# Designing a minibinder against a head-tail adaptor protein

The target was a head-tail adaptor protein from unclassified Muribaculaceae, possibly a single domain of it.

Target sequence: MKAGNLKPLLRVYRPVHTTDPGTGADRTVWERGRVILAERVRHTSTARVENRELFTDYRAEYRLRIQHRLTDTMRVEDTATGTLYAIVGIFPDPANGMLRISCERVND

The starting design was a minibinder of 63 residues.

Starting sequence: SNYSPEDDEFLEIVAIVRRSEVDARLAEEARRLGRPVIRGGVFPDPDDPRLVRATFFYRKRPQ

The predicted pose of the binder on its target:
Amino acid sequence: MKAGNLKPLLRVYRPVHTTDPGTGADRTVWERGRVILAERVRHTSTARVENRELFTDYRAEYRLRIQHRLTDTMRVEDTATGTLYAIVGIFPDPANGMLRISCERVND
Amino acid sequence: SNYSPEDDEFLEIVAIVRRSEVDARLAEEARRLGRPVIRGGVFPDPDDPRLVRATFFYRKRPQ
Repeated sequence: MKAGNLKPLLRVYRPVHTTDPGTGADRTVWERGRVILAERVRHTSTARVENRELFTDYRAEYRLRIQHRLTDTMRVEDTATGTLYAIVGIFPDPANGMLRISCERVND
Repeated sequence: SNYSPEDDEFLEIVAIVRRSEVDARLAEEARRLGRPVIRGGVFPDPDDPRLVRATFFYRKRPQ
């Protein structure tokens, strides 16, 4: 790996949509994926909003290689903290082969 | 190649050990696998407060 601070960090969860045979209701089951290289990065708006959100892990941003093809229907777990996030923004940087994602903690 | 998705995927080993033993266990796992192993997160064990759950990562593809 040549991308500086990338380390095995994020576990990807992919949604699998099924129909409950008893009720006919739609449901999502989360397929647990592999851990991928990523880097936790600082967001400009975090510097303005007080570091309280960073201290609570409520919001996070990550940088990763673009070939992983993450989408906003997926979730990621930060394996250093155990925190599960929804992806709320995806910002490609194809010239550098990178992707930046904005994440918010899942409230279940 | 830096561009292969499989080159960037990792498998996980979880070890339940004392905190002081984490680095020794990492070395043991690397030796057993014959490949580099990277230390991940270390979390309190929910069943025994004297122990931790240490996570270790190794590449899915050998190299």

The site lay mostly on the target's strands, where the nonpolar P8, V35 and L37 were accompanied by R11, R32, R34 and R65. It also took in the target's T79 to G82 stretch and its helical Q67 and H68. All structures and binding effects described here came from computer modelling, not from laboratory measurement. Each candidate was made from, and compared with, the best design so far, called the template.

1. F10->P/L11->I likely made the binder looser than the template. In the binder's first strand, F10 had rested against target P8, V35 and L37 and shared a backbone hydrogen bond with V35, while L11 had touched target R34. The candidate had no reliable pose. Proline lacks a backbone NH and fits strands poorly, a plausible cause, although the edits were not separated.

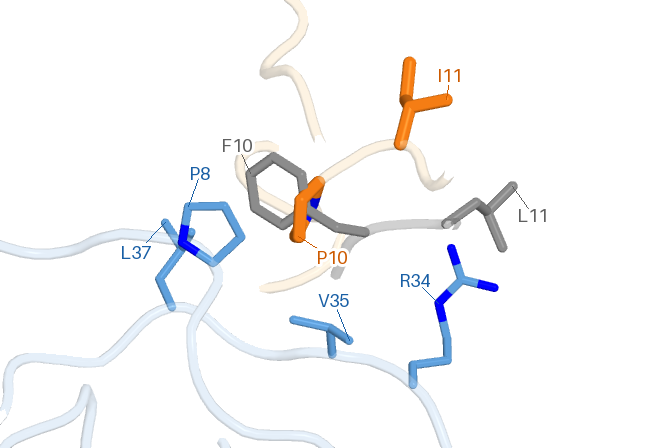
F10->P/L11->I beside target P8, R34, V35 and L37, with old side chains in gray, new ones in orange and target residues in blue. Here and below, any dashes link polar atoms that lie close in one sampled model; the text follows the consensus of the predictions, so the two can differ.

2. Once S1->P/F10->L was introduced, the predicted interaction weakened, and no placement could be trusted. The binder's S1, in a loop, had made no lasting contact. Leucine kept position 10 nonpolar but may have covered target P8, V35 and L37 less well than a broad ring. A contribution from the new proline could not be excluded.

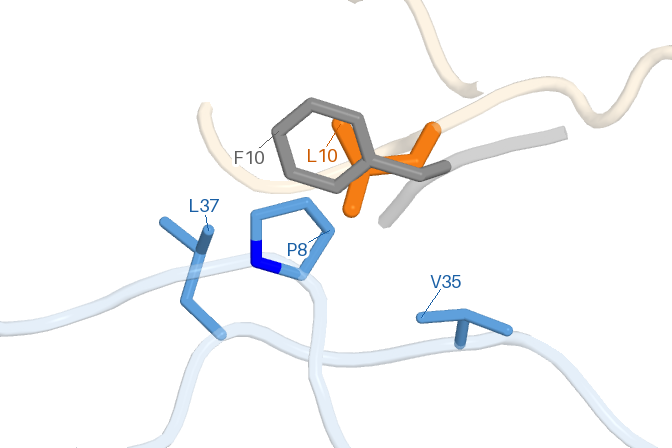
F10->L with target P8, V35 and L37.

3. After I38->V, the binder was predicted to hold the target more tightly than the template did. Both side chains, in the binder's second strand, lay against target P8, so the contacts did not explain the gain. Valine keeps the branched shape that suits a strand and, being one carbon smaller, may have fitted more easily. This candidate became the template.

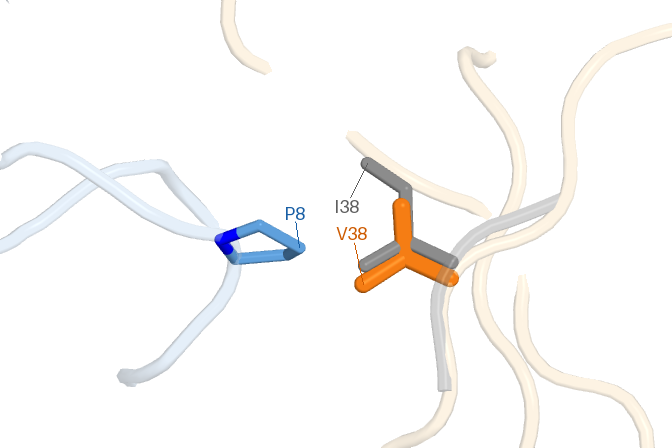
I38->V next to target P8.

4. F10->E/F43->W likely made the binder far looser, and it had no dependable pose. Glutamate brought a charge to the position facing the target's nonpolar P8, V35 and L37. Tryptophan enlarged the second-strand ring that had lain on target A80, T81 and G82. Either a buried charge or crowding could have been responsible.

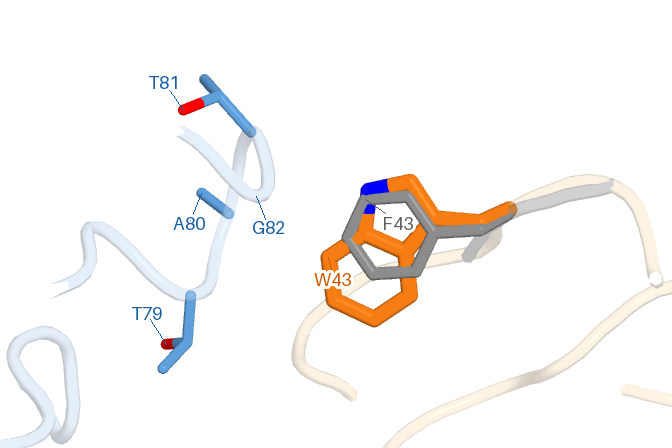
F43->W near target T79, A80, T81 and G82, with the variant laid onto the earlier design's pose.

5. With P5->Q/F10->M, the modelled interaction weakened greatly and its geometry became uncertain. The binder's P5, in a loop, had leaned on target Q67, and F10 on target P8, V35 and L37. Both edits exchanged a ring for a flexible chain, which may have cost a well-defined fit at either place.

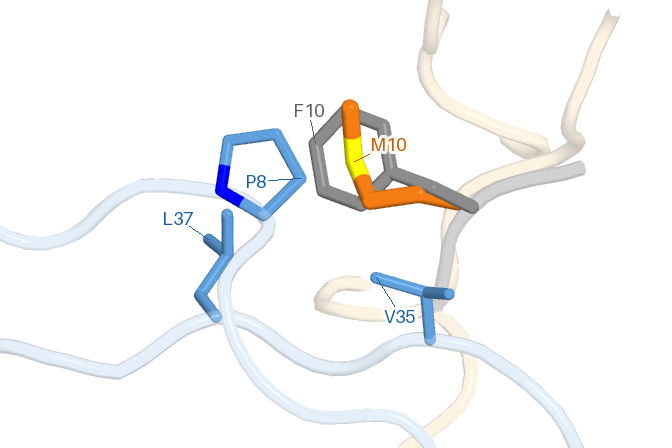
F10->M among target P8, V35 and L37.

6. After V14->T, the binder's predicted hold was looser than the template's. This first-strand position made no consistent target contact before or after, leaving the loss unexplained by the interface. Threonine resembles valine in shape but replaces a methyl with a hydroxyl, which might have disturbed the binder's own packing.

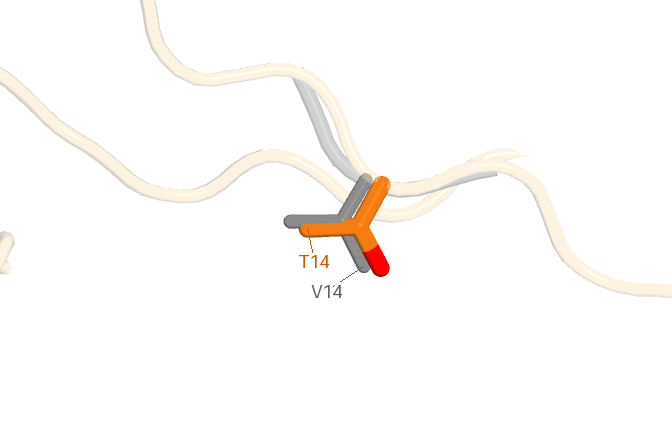
V14->T, with no target residue close enough to be drawn.

7. F43->Y/K60->S likely gave a much looser binder, which could not be placed with confidence. Serine removed a positive charge from a binder loop near target R34, in principle relieving repulsion. Tyrosine added a hydroxyl to the ring lying on target A80, T81 and G82. That group may have lacked room or a partner, but neither edit was tested alone.

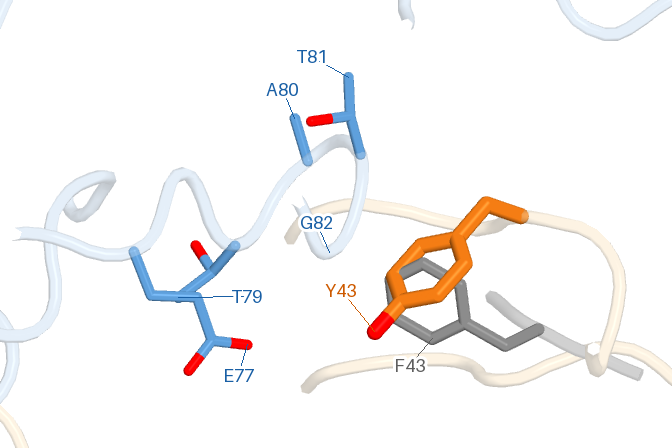
F43->Y with target E77, T79, A80, T81 and G82.

8. On introduction of D8->Q/L11->E, the computed interaction weakened, leaving no credible pose. In this template the binder's loop residue D8 had formed a salt bridge with target R65, a hydrogen bond with H68 and a backbone hydrogen bond with L37, also packing against the latter two. Neutral glutamine could not keep the salt bridge. Glutamate at binder position 11 might have attracted target R34, but any such benefit did not rescue the pair.

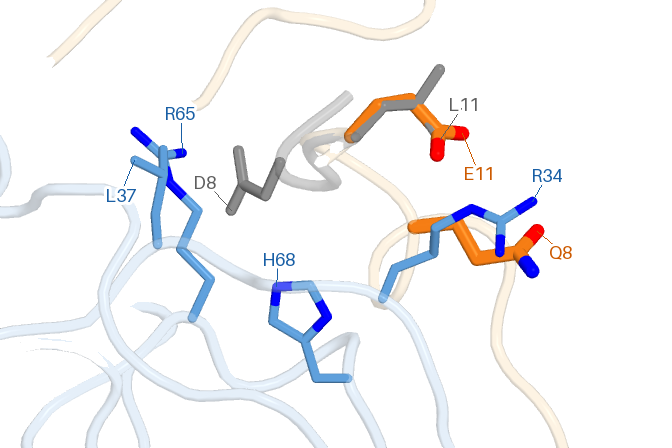
D8->Q/L11->E near target R34, L37, R65 and H68, with the variant superimposed on the earlier design's pose.

9. After P5->T/F57->W, the binder was expected to hold on far more loosely, and its position was unresolved. The binder's P5 had touched target Q67, while F57, in the third strand, had sat against target P8, V35 and T79. The larger tryptophan may have overfilled that space, or the loop may have suffered without its proline.

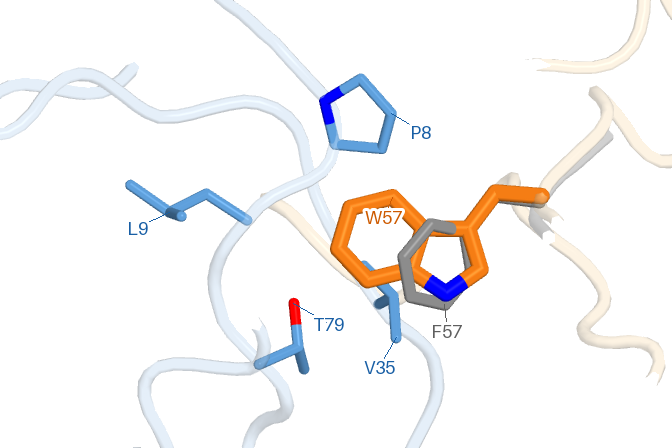
F57->W near target P8, L9, V35 and T79, with the variant laid onto the earlier design's pose.

10. V14->T/V17->L likely loosened binding, and no trustworthy pose emerged. Neither of these first-strand valines had been in regular contact with the target, so any effect was presumably indirect. V14->T had already been unfavorable alone, and adding leucine, which favors strands less than valine does, did not make up for it.

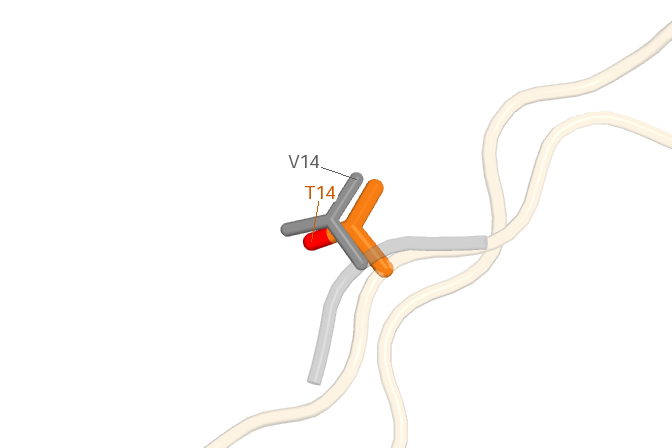
V14->T, with no target residue near enough to appear.

11. Once Y3->F/F43->K was made, the predicted interaction weakened and the binding mode was unclear. The binder's Y3, in a loop, had lain against target R65 and Q67, and phenylalanine kept its ring but dropped its hydroxyl. Lysine put a flexible, charged chain where F43 had covered target A80, T81 and G82. Lost ring packing was a reasonable, though unproven, explanation.

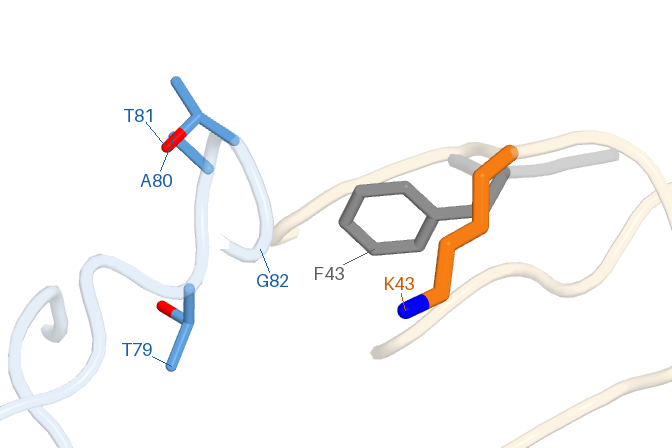
F43->K near target T79, A80, T81 and G82, with the variant overlaid on the earlier design's pose.

12. After P5->Q/F57->I, the modelled grip was much looser than the template's, with no settled pose. The binder lost both the proline touching target Q67 and the flat ring against target P8, V35 and T79. Isoleucine is nonpolar but may have had the wrong shape. As in candidate 9, the effects of positions 5 and 57 could not be disentangled.

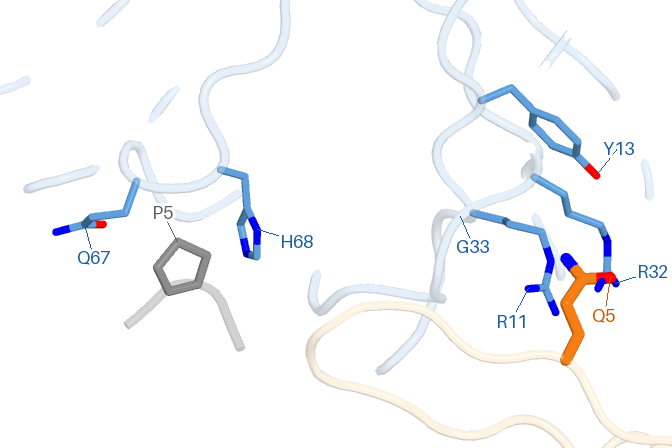
P5->Q, with the variant laid onto the earlier design's pose, and target R11, Y13, R32, G33, Q67 and H68.

13. S4->N/L11->G likely made the binder tighter than the template. The binder's loop position 4 had no persistent contact in either form, and glycine gave up the packing of L11 on target R34. Binder E9 also left R34, F10 lost its backbone hydrogen bond with target V35, and K60 no longer sat near the like charge of R34. Relief of that repulsion, or a strand freer to settle, might have outweighed the losses, but neither edit could be credited alone. Both were carried forward.

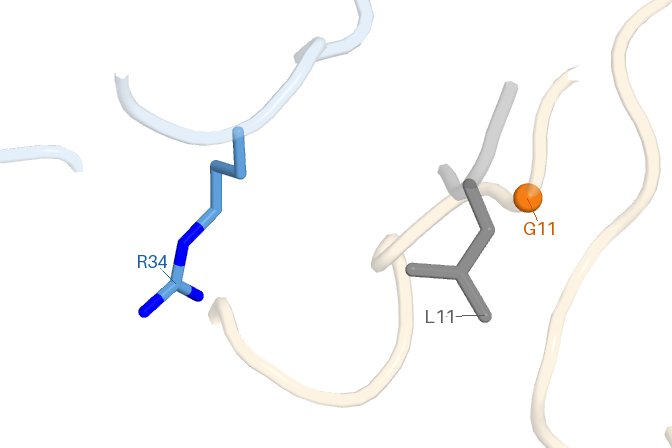
L11->G beside target R34.

14. With G11->I/V38->I in place, the predicted interaction weakened sharply, and the pose was no longer dependable. Isoleucine filled binder position 11, where glycine had made no stable contact, and replaced the valine against target P8. The second edit reversed the favorable change of candidate 3, and the first may have undone an adjustment that glycine allowed.

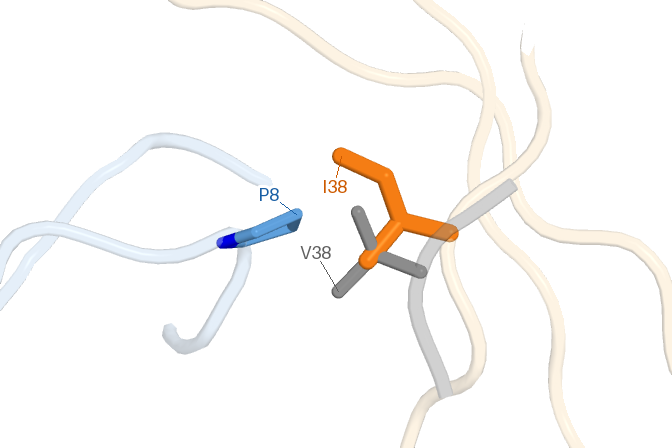
V38->I next to target P8.

15. After F10->H/E12->F, the binder was predicted to hold on far more loosely and had no convincing placement. In the binder's first strand, F10 had covered target P8 and L37, and E12 had formed salt bridges with target R11 and R32. The edits put a more polar ring against the nonpolar surface and an uncharged one by the arginines, so both plausibly mismatched their partners.

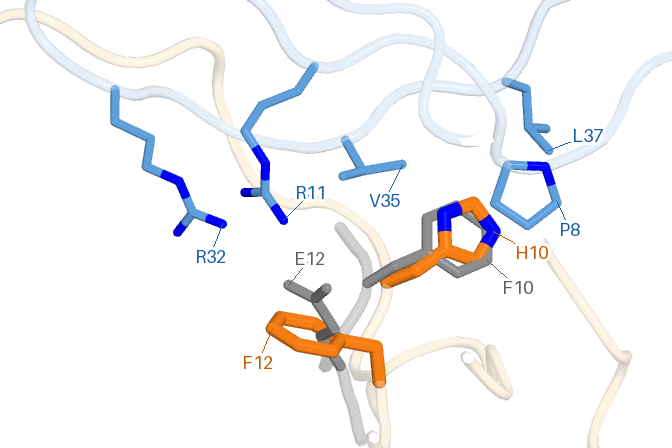
F10->H/E12->F near target P8, R11, R32, V35 and L37, with the variant superimposed on the earlier design's pose.

16. E6->D likely tightened binding. The glutamate, in a binder loop, had only grazed target R34, whereas aspartate formed a salt bridge with it. Binder P5 also gained contact with target H68. Since the charge was unchanged, the shorter side chain probably positioned it better. This candidate became the template.

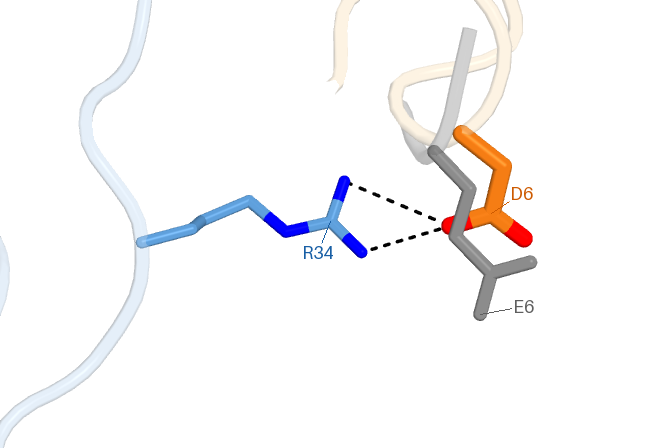
E6->D with target R34.

17. Once R39->K/R59->W was introduced, the computed interaction strengthened. Binder position 39, in the second strand, stayed without a regular target contact, and position 59, in the third, only brushed target L37 before and after. Binder Y3 lost a hydrogen bond to target H68, and E12 its salt bridge with target R32. The contacts thus did not account for the gain, though less positive charge may have suited this arginine-rich site. Both edits were kept.

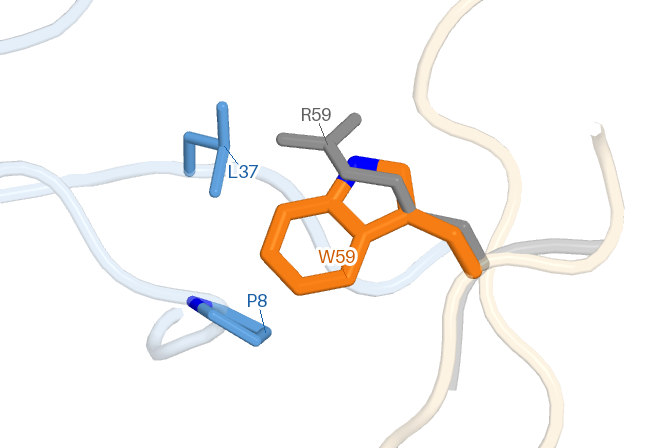
R59->W near target P8 and L37.

18. After P5->T, the binder's predicted hold was far looser than the template's. The proline had nestled against target Q67 and H68, while threonine made no lasting contact. Binder Y3 also lost its packing on target Q67, and D6 its salt bridge with target R34. This single edit suggested that the rigid proline held the loop in shape for its neighbors. It was not kept.

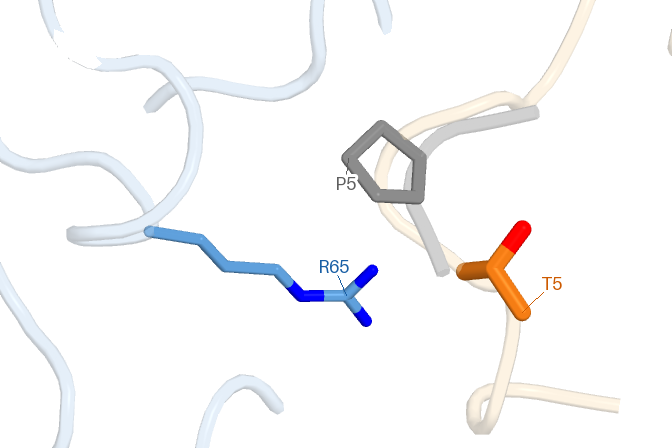
P5->T with target R65, shown with the old binder laid onto the new pose.

Candidate 17 was the best design overall, carrying S4->N/E6->D/L11->G/I38->V/R39->K/R59->W. It had a confidently modelled interface and was predicted to bind far better than the starting design.

Final sequence: SNYNPDDDEFGEIVAIVRRSEVDARLAEEARRLGRPVVKGGVFPDPDDPRLVRATFFYWKRPQ

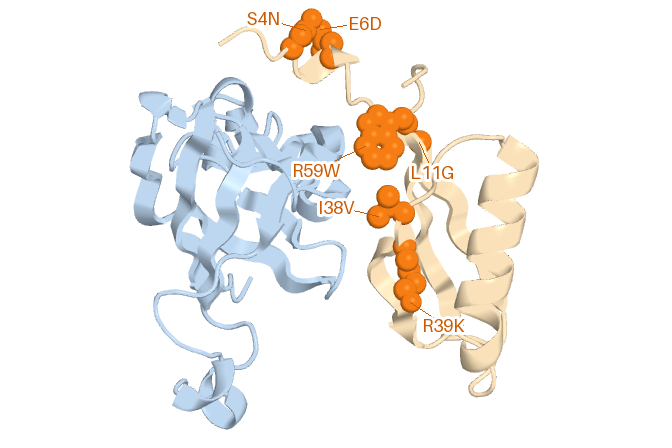
The whole final complex, with the target in pale blue, the binder in pale orange and side chains that differ from the start as orange spheres.

The predictions favored a nonpolar center built on the binder's strands: F10 against target P8 and L37, F57 against P8, V35 and T79, and F43 against T81 and G82. Every candidate that replaced one of these phenylalanines fared worse, although each carried a second edit. Valine was preferred to isoleucine at binder position 38, beside target P8, and binder G41 added a backbone hydrogen bond with target T79.

Around that center, the models favored acidic side chains facing the target's arginines, with D6 paired to R34 and E12 to R11. Proline at binder position 5 suited target Q67 and H68. In the same loop, Y3 packed against target R65, Q67 and H68, S1 hydrogen-bonded to R65 and Q67, and D8 rested on L37. Glycine at binder position 11 and the K39/W59 combination were favored, each only as part of a paired edit. The predictions argued against removing the binder's P5, substituting its three interface phenylalanines, or putting threonine in place of V14, even though that position lay away from the target.